# Sequence changes in a nanobody designed against NifX

The target was the bacterial nitrogenase molybdenum-iron cofactor biosynthesis protein NifX.

Target sequence: MKIAFATSDNETIDQHFAQANQFAVWEIASDQASFSGLEEIEATDDNVDDKINARLKVLGDCTIIYVTQIGGPAAARLVANKIHPVKSKGEEKIEDVVDKLQQVLKNNPPPWLRRAMNK

Starting nanobody, numbered sequentially along the chain: EVQLVESGGGVVQPGRSLRLSCAASGFTFRNSEMHWVRQAPGKGLEWIGNIDRNGNTEYNPSLKSLVTISRDDSTNTLYLQMNSLRAEDTAIYYCARFEYVRLGGGPLILYEVYWGKGTLVTVSS

Here is the predicted structure of the unmutated complex.
């Protein structure tokens, strides 16, 4: 499954969803995890809908998106597209989160996550 | 069977105040994160604010001085107080429940958003 991380340095989860100009994307399975690339976001005006649309254009096949903050309308639109936001506490390392996610997938993932893995 | 039913909408004069209610059932309301969102005619959804299980609120900065969100856990009711209403406040007002689940003993993940059916507020002289 694809997981995205709002990041300024490709190392830490440190960005607000609507303010992040790039997302690190990883392919994660129980037995493998690989970095897929940095996805850069098109510049938009300050319109909230345009900011959300620009990010969904790039992240639409992701299952989970890690951010430090996300507004209600953006979060609701992600969930409507079967994309599940997670608020990071900030300063979390992407690779540490990837390792933790692999452990969840190995240890009998909940039914909703199993369904999302087939996306 | 999550149900959210907004009420208190109607026609009001500019400058007046209005309180909207959202009656909740089918979930443990006291543990919920609740939101108010509105949609003006021909516009997209505009977030008003939220209130968490501890009563902490966040507001859209453009509306912060005009609105107050509160909750009554004894009656499973969410409230939106709106003051100094203007014609541009004409909209359908929705309450929403954000449901979180814990991922493998780790972080909370936003799993689902449940919407009410909305209540129409018309600000007209």
């Amino acid at each position: 499954m694809k997981i995205a991380f709002a990041t300024s340095d490709n190392e830490t989860i440190d960005q607000h969803f609507a303010q992040a100009n790039q997302f690190a994307v990883w392919e994660i399975a129980s037995d493998q995890a690989s970095f897929s690339g940095l996805e850069e976001i098109e510049a938009t005006d300050d319109n909230v809908d345009d900011k959300i649309n620009a990010r969904l254009k790039v992240l639409g096949d992701c299952t989970i998106i890690y951010v430090t903050q996300i507004g209600g309308p953006a979060a609701a639109r992600l969930v409507a597209n079967k994309i599940h936001p997670v608020k990071s506490k900030g300063e979390e390392k992407i690779e540490d989160v990837v390792d933790k996610l692999q452990q969840v997938l190995k240890n009998n993932p909940p039914p909703w996550l199993r369904r999302a893995m087939n996306k | 069977e999550v149900q959210l039913v907004e009420s208190g909408g109607g026609v009001v004069q500019p400058g007046r105040s209005l309180r909207l209610s959202c009656a909740a059932s089918g979930f443990t309301f006291r543990n919920s994160e609740m939101h108010w969102v509105r949609q003006a005619p021909g516009k997209g959804l505009e977030w008003i604010g939220n209130i968490d299980r501890n009563g902490n609120t966040e507001y859209n900065p453009s509306l912060k001085s005009l609105v107050t969100i509160s909750r009554d856990d004894s009656t499973n009711t969410l409230y939106l107080q709106m003051n100094s209403l203007r014609a541009e406040d004409t909209a359908i007002y929705y309450c929403a429940r954000f449901e979180y689940v814990r991922l493998g003993g780790g972080p909370l993940i936003l799993y689902e958003v449940y919407w009410g059916k909305g209540t129409l507020v018309t600000v007209s002289s």

The structures and binding effects described here may be plausible, but all are computed predictions and none was measured.

(1) The first variant changed the binder by Tyr100Trp and Val113Ile. Tyr100 had no steady contact, while Val113 rested on target Ala76. It ranked far lower than the starting design, which remained the incumbent. No reliable binding pose emerged, so contacts could not explain the drop.

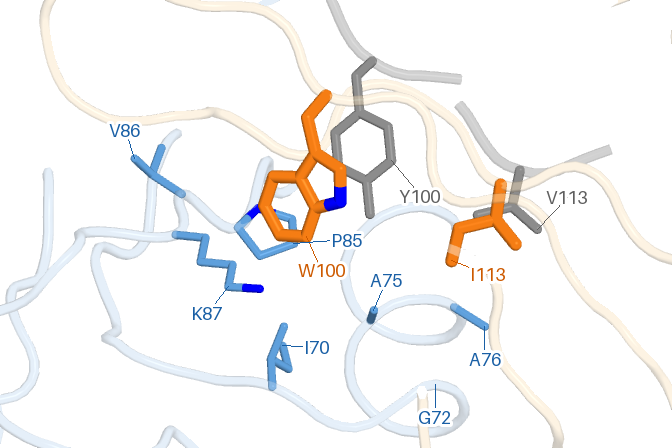
Val113Ile and Tyr100Trp near target Ala76 and Lys87, with old side chains gray, new ones orange and target residues blue. Here and below, any dashes link polar atoms that lie close in one sampled model; the discussion ignores those that don't recur across predictions.

(2) Ser32Thr, Val101Glu, Pro107Gly and Val113Ala came next. Ser32 had no regular partner, and the others touched target Trp112, Val86 and Ala76, respectively. The variant ranked far lower and could not be placed with confidence. A charge beside Trp112 and smaller side chains elsewhere may have eroded nonpolar packing.

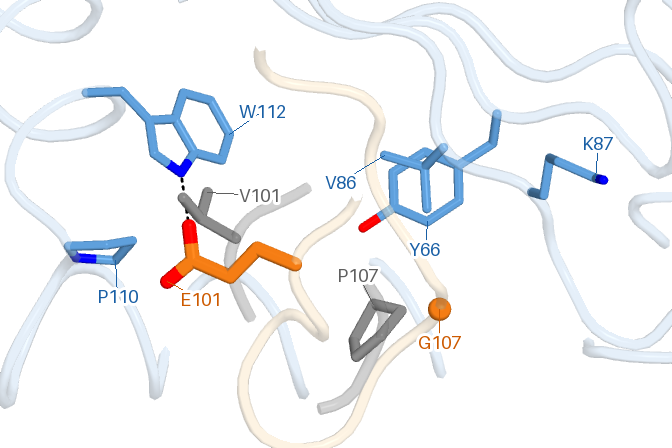
Pro107Gly and Val101Glu with target Val86 and Trp112.

(3) This variant combined Phe98Tyr, Gly104Pro, Ile109Leu and Val113Ile. Phe98 lay on target Gly72, Gly104 grazed target Val104, and Val113 met target Ala76. Ile109 sat among target Ile64, His84, Val86 and Trp112. The combination ranked lower. Pro104 gained packing on target Val104, but Tyr98 only brushed Gly72 and binder Leu110 lost target Ala75. Leu109 kept the same partners, although its different branching may have disturbed its neighbor.

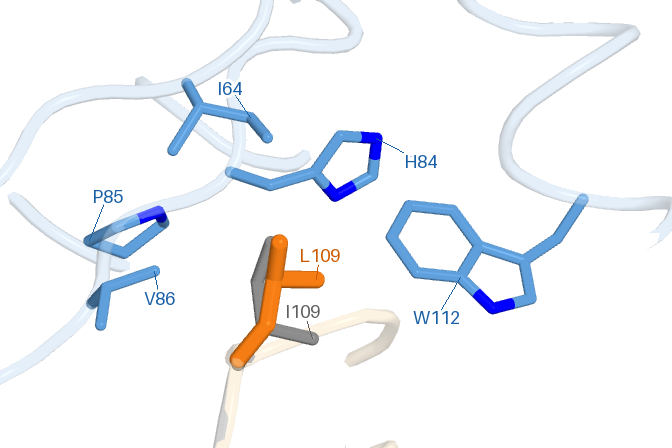
Ile109Leu among target Ile64, His84, Val86 and Trp112.

(4) Arg53Tyr and Arg102Glu, at sites without steady contacts, accompanied Tyr111Trp and Val113Ile. Tyr111 had packed against target Trp112 and made a backbone hydrogen bond to target His84, and Val113 touched target Ala76. The result was a far lower rank, with no dependable pose. Tryptophan may have been too bulky at 111, but that change was not isolated.

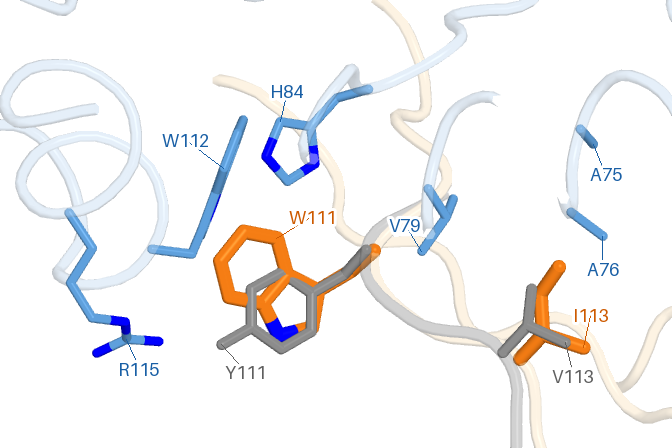
Tyr111Trp and Val113Ile near target Ala76, His84 and Trp112.

(5) Phe98Thr and Val113Phe altered the residues facing Gly72 and Ala76 on a target helix. The pair ranked far below the incumbent, and its placement was uncertain. Threonine probably covered the glycine less well than a flat ring, or phenylalanine crowded the alanine.

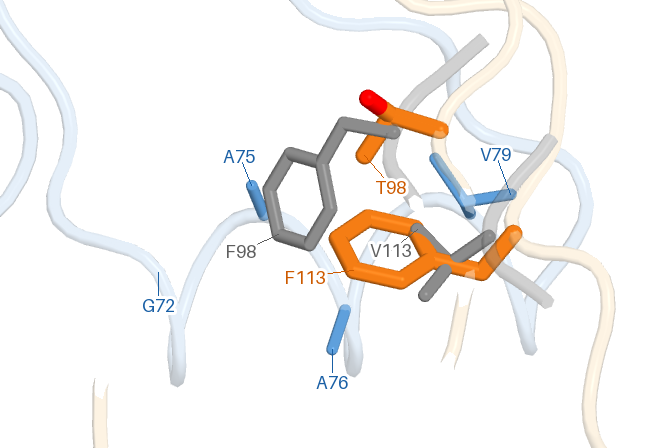
Val113Phe and Phe98Thr with target Gly72, Ala75, Ala76 and Val79.

(6) Phe98Tyr and Tyr111Leu replaced the rings lying on target Gly72 and Trp112. This variant ranked higher and became the incumbent. Tyr98 kept the packing and added a hydrogen bond to the Gly72 backbone, while Leu111 preserved the contacts with target Trp112 and His84. Glycine leaves its backbone accessible, so the added hydroxyl plausibly helped, though either change could have contributed.

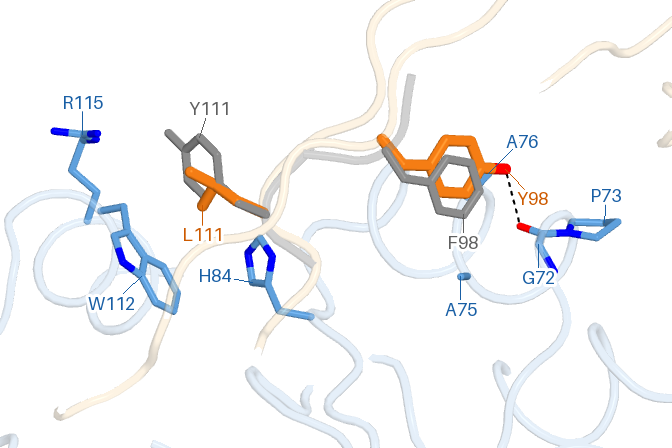
Tyr111Leu and Phe98Tyr with target Gly72, His84 and Trp112.

(7) Glu99Arg, Tyr100Trp, Gly104Pro and Pro107Gly all fell in the binder's CDR3 loop. Glu99 and Tyr100 lacked steady contacts, Gly104 skimmed target Val104, and Pro107 lay on target Val86. The set ranked higher and was carried forward. Trp100 packed against target Lys87, and Pro104 against target Val104 and Pro110, while Arg99 found no partner. Binder Leu103 gained target Tyr66 and Val86, and Leu108 formed a backbone-to-backbone hydrogen bond with Lys87, although Val101 lost target Trp112. Flexibility at 107 and stiffness at 104 may together have seated the loop along the target strand.

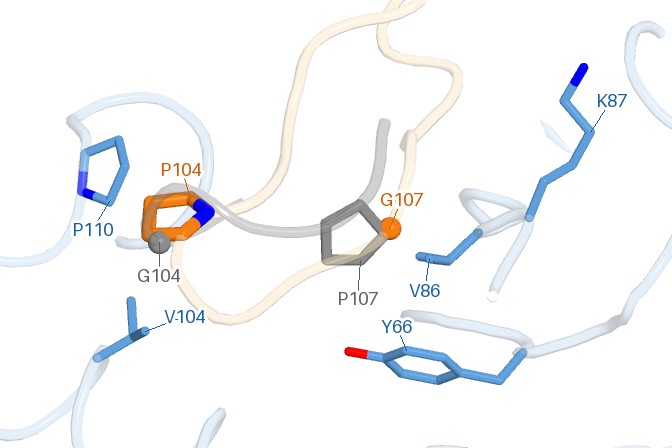
Gly104Pro and Pro107Gly with target Val86, Lys87, Val104 and Pro110.

(8) Leu108Asn, Ile109Tyr, Leu111Arg and Val113Lys followed. Leu108 had paired with the target Lys87 backbone, Ile109 occupied the patch around target Ile64, and Leu111 and Val113 touched target Trp112 and Ala76. The variant ranked far lower, without a trustworthy pose. Polar and charged groups probably suited this largely nonpolar surface poorly.

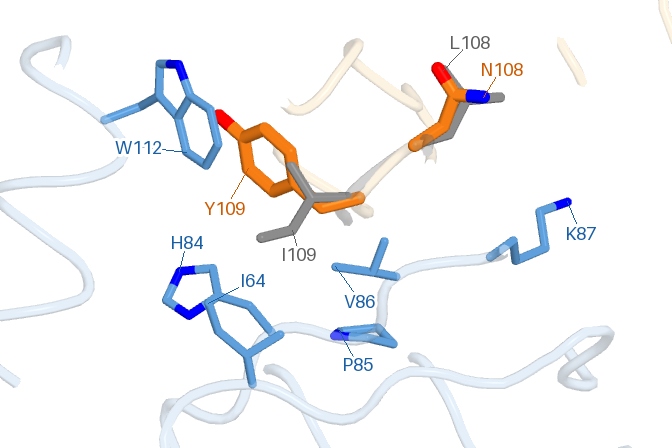
Ile109Tyr and Leu108Asn with target Ile64, Val86, Lys87 and Trp112.

(9) Tyr98Trp was combined with three reversions, Arg99Glu, Trp100Tyr and Leu111Tyr. Tyr98 had bonded to target Gly72, Arg99 was unengaged, and Trp100 and Leu111 met target Lys87 and Trp112. Its rank was far lower. No convincing complex was predicted, so loss of the Tyr98 hydroxyl was only one possible cause.

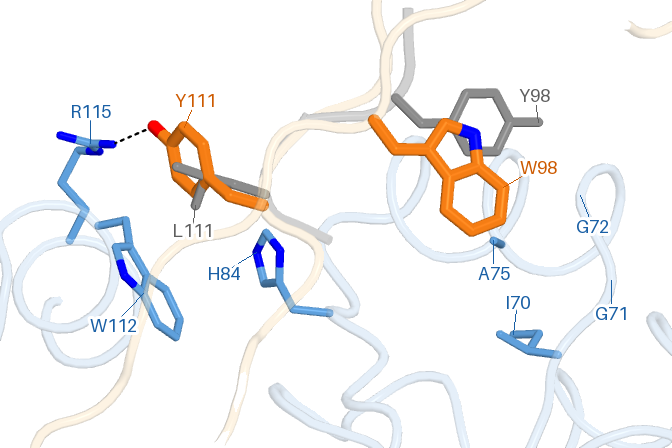
Leu111Tyr and Tyr98Trp near target Gly72, His84 and Trp112.

(10) Tyr98Gln and Leu108Tyr changed residues hydrogen-bonded to the backbones of target Gly72 and Lys87. This pair ranked far lower. Both bonds persisted, but Gln98 no longer packed on Gly72. A hydrogen bond without the ring may have been insufficient, although Tyr108 could also have been responsible.

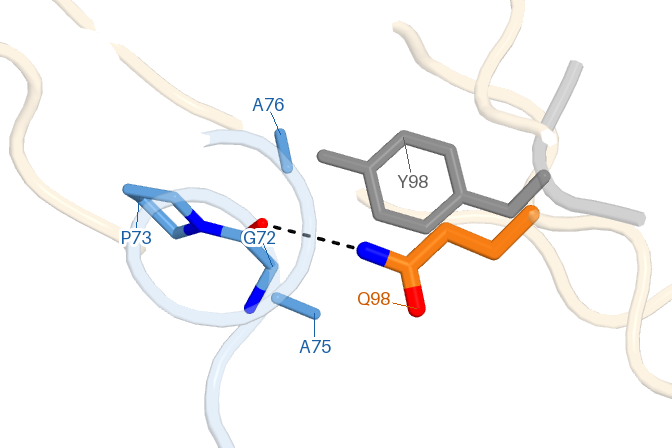
Tyr98Gln beside target Gly72, Pro73 and Ala75.

(11) Glu58Lys changed a CDR2 residue with no steady contact, and Val113Ile enlarged the residue on target Ala76. Ranking higher, the variant became the incumbent. Ile113 also reached target Val79, and the binder's framework Trp47 gained target Gly72. Lys58 remained unengaged, so the extra packing was the more visible explanation, but a charge effect was not excluded. Both changes from variant 1 had now been retained, suggesting that their value depended on the surrounding sequence.

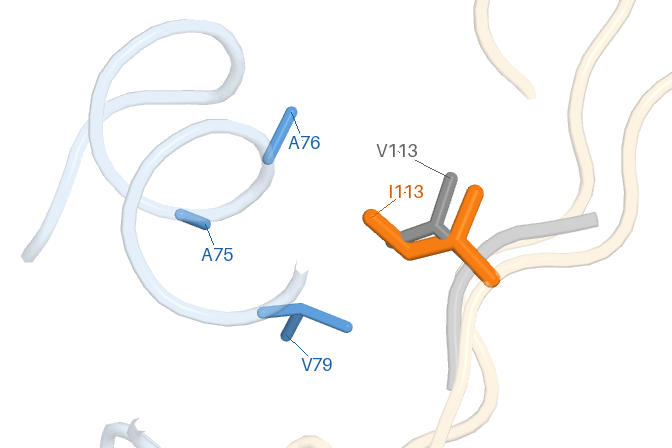
Val113Ile with target Ala75, Ala76 and Val79.

(12) The next changes were Leu103Val, Gly105Pro, Leu108His and Glu112Met. Leu103 had spanned target Tyr66, Val86 and Trp112, and Leu108 paired with target Lys87. Gly105 lightly touched target Lys100 and Val104, as Glu112 did target Val79. The variant ranked far lower. Pro105 gained packing on target Lys100 and Leu101, but Val103 reached only Trp112, and binder Pro104, Ile109 and Leu111 each lost an interaction. A shorter side chain and a stiffer backbone may have unseated the loop.

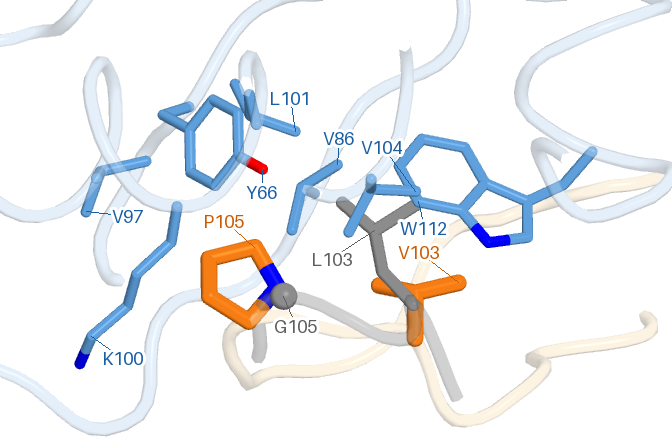
Gly105Pro and Leu103Val with target Tyr66, Val86, Lys100 and Trp112.

(13) Asn31Asp and Asn54Asp, at noncontacting CDR1 and CDR2 sites, joined Tyr98Trp and Ile109Leu. Tyr98 had covered target Gly72 and Ala75, and Ile109 the patch around target Ile64. A far lower rank resulted. Trp98 kept the packing but lost the hydrogen bond, and Leu109 retained its partners. The missing bond was a likely factor, though leucine's shape or the added negative charges may have mattered.

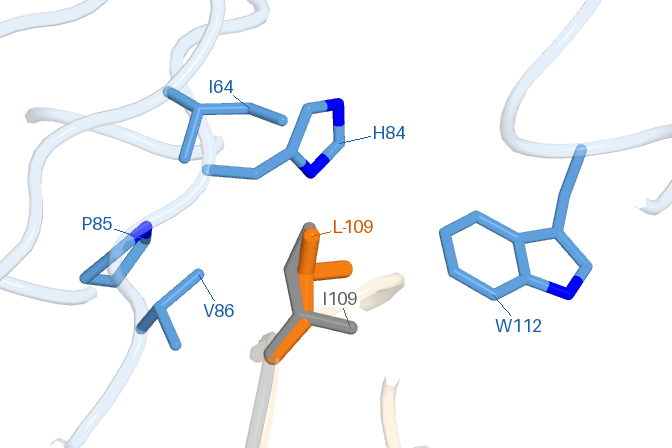
Ile109Leu with target Ile64, His84, Pro85, Val86 and Trp112.

(14) Trp100Tyr and Gly107Pro restored two starting residues. Trp100 had lain against target Lys87, and Gly107 had skimmed target Val86, Lys87 and Ser88. The reversion ranked far lower and gave no reliable pose. The loop had apparently come to depend on the larger ring, the flexible glycine or both.

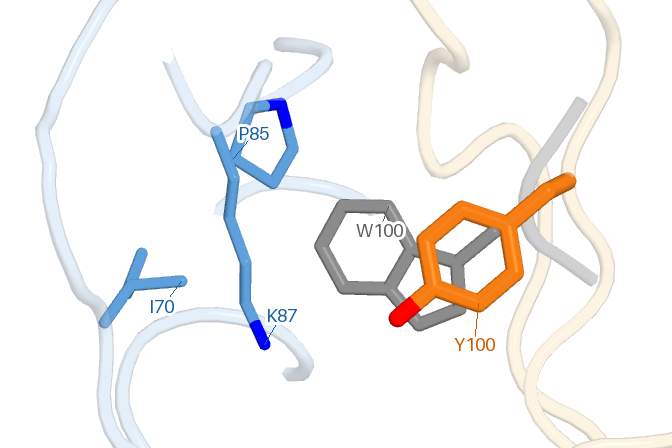
Trp100Tyr near target Ile70, Pro85 and Lys87.

(15) Glu33Gln neutralized a CDR1 residue that grazed target Lys87, and Leu103Tyr enlarged the residue on target Tyr66, Val86 and Trp112. Together they ranked far lower. Tyr103 kept those partners and added a hydrogen bond to Tyr66, but binder Pro104 lost target Pro110, and Gln33 made no steady contact. The ring may have displaced the loop, or a useful attraction to Lys87 may have been removed.

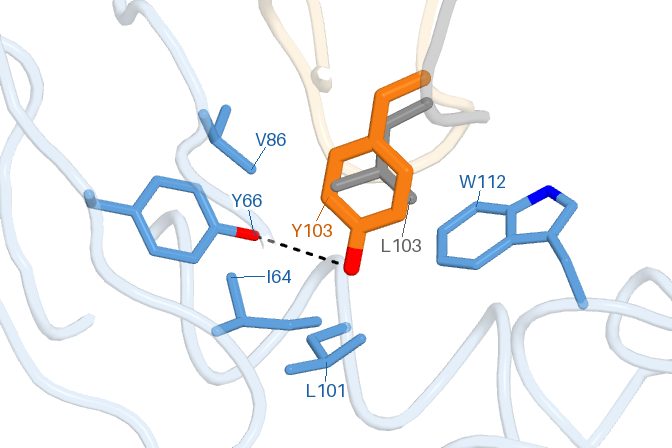
Leu103Tyr with target Tyr66, Val86 and Trp112.

(16) Pro104Leu was paired with Leu110Arg. Pro104 had touched target Val104, Pro110 and Trp112. Leu110 had packed against target Ala75, Val79 and Pro85, with backbone hydrogen bonds to His84 and Pro85. The variant ranked far lower, and its pose shifted. Leu104 disengaged, Arg110 lay on target His84, Val86 and Trp112, and binder Leu108 lost its backbone pairing. Arginine was probably too long and polar for the leucine's site, and removing proline may have loosened the loop.

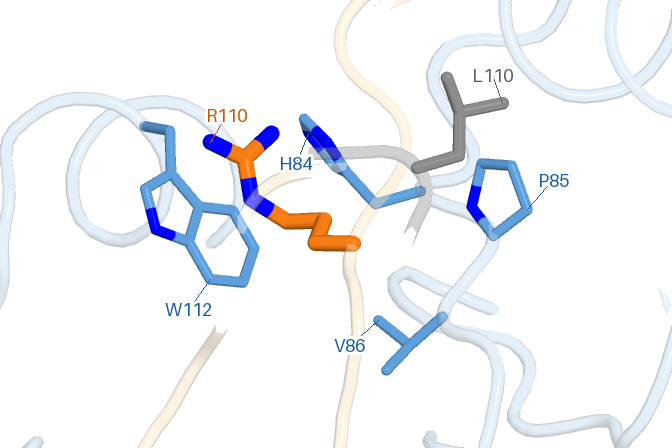
Leu110Arg near target His84, Val86 and Trp112, with the old binder laid onto the new pose.

(17) This variant carried Val101Ile, Pro104Asp, Gly105Asp and Leu111Arg. In the incumbent, Val101, Pro104 and Leu111 all touched target Trp112, while Gly105 brushed target Lys100 and Val104. The variant ranked far lower. Ile101 and Asp104 had no steady contacts, Asp105 lay near target Glu92, and Arg111 approached target Arg115. Repulsion between like charges probably compounded the lost packing.

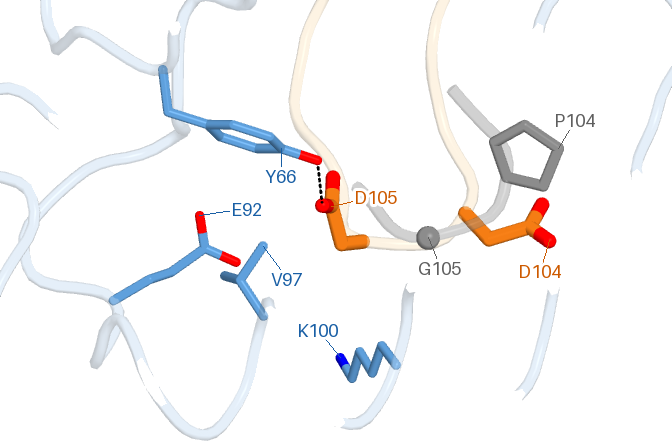
Gly105Asp and Pro104Asp near target Glu92 and Lys100, with the old binder laid onto the new pose.

Variant 11 was the best overall and ranked far higher than the start, with a confidently predicted interface. It carried Glu58Lys, Phe98Tyr, Glu99Arg, Tyr100Trp, Gly104Pro, Pro107Gly, Tyr111Leu and Val113Ile.

Final sequence: EVQLVESGGGVVQPGRSLRLSCAASGFTFRNSEMHWVRQAPGKGLEWIGNIDRNGNTKYNPSLKSLVTISRDDSTNTLYLQMNSLRAEDTAIYYCARYRWVRLPGGGLILLEIYWGKGTLVTVSS

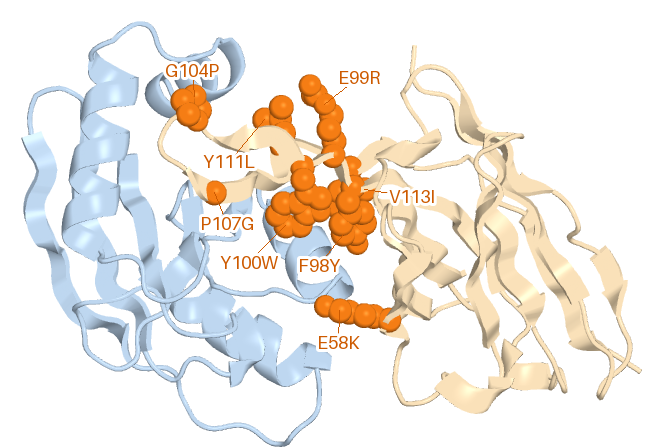
The final complex, with the target pale blue, the binder pale orange and side chains that differ from the start as orange spheres.

The predictions favored a largely nonpolar CDR3 whose backbone, at binder positions 108, 110 and 111, hydrogen-bonded to the target strand from His84 to Lys87. Aliphatic side chains carried much of the packing: Leu103, Ile109 and Leu111 around target Trp112, and Leu110 and Ile113 on the target helix bearing Val79. At binder position 98 they favored tyrosine, which could both cover target Gly72 and bond to its backbone. Trp100 on target Lys87, a rigid Pro104 and a flexible Gly107 were favored as a group.

The predictions disfavored variants that put charge at binder positions 101, 104, 110, 111 or 113, resized Leu103, replaced Ile109, or gave up the ring or hydrogen bond at 98. Because every variant carried several changes, these preferences applied more firmly to combinations than to single residues.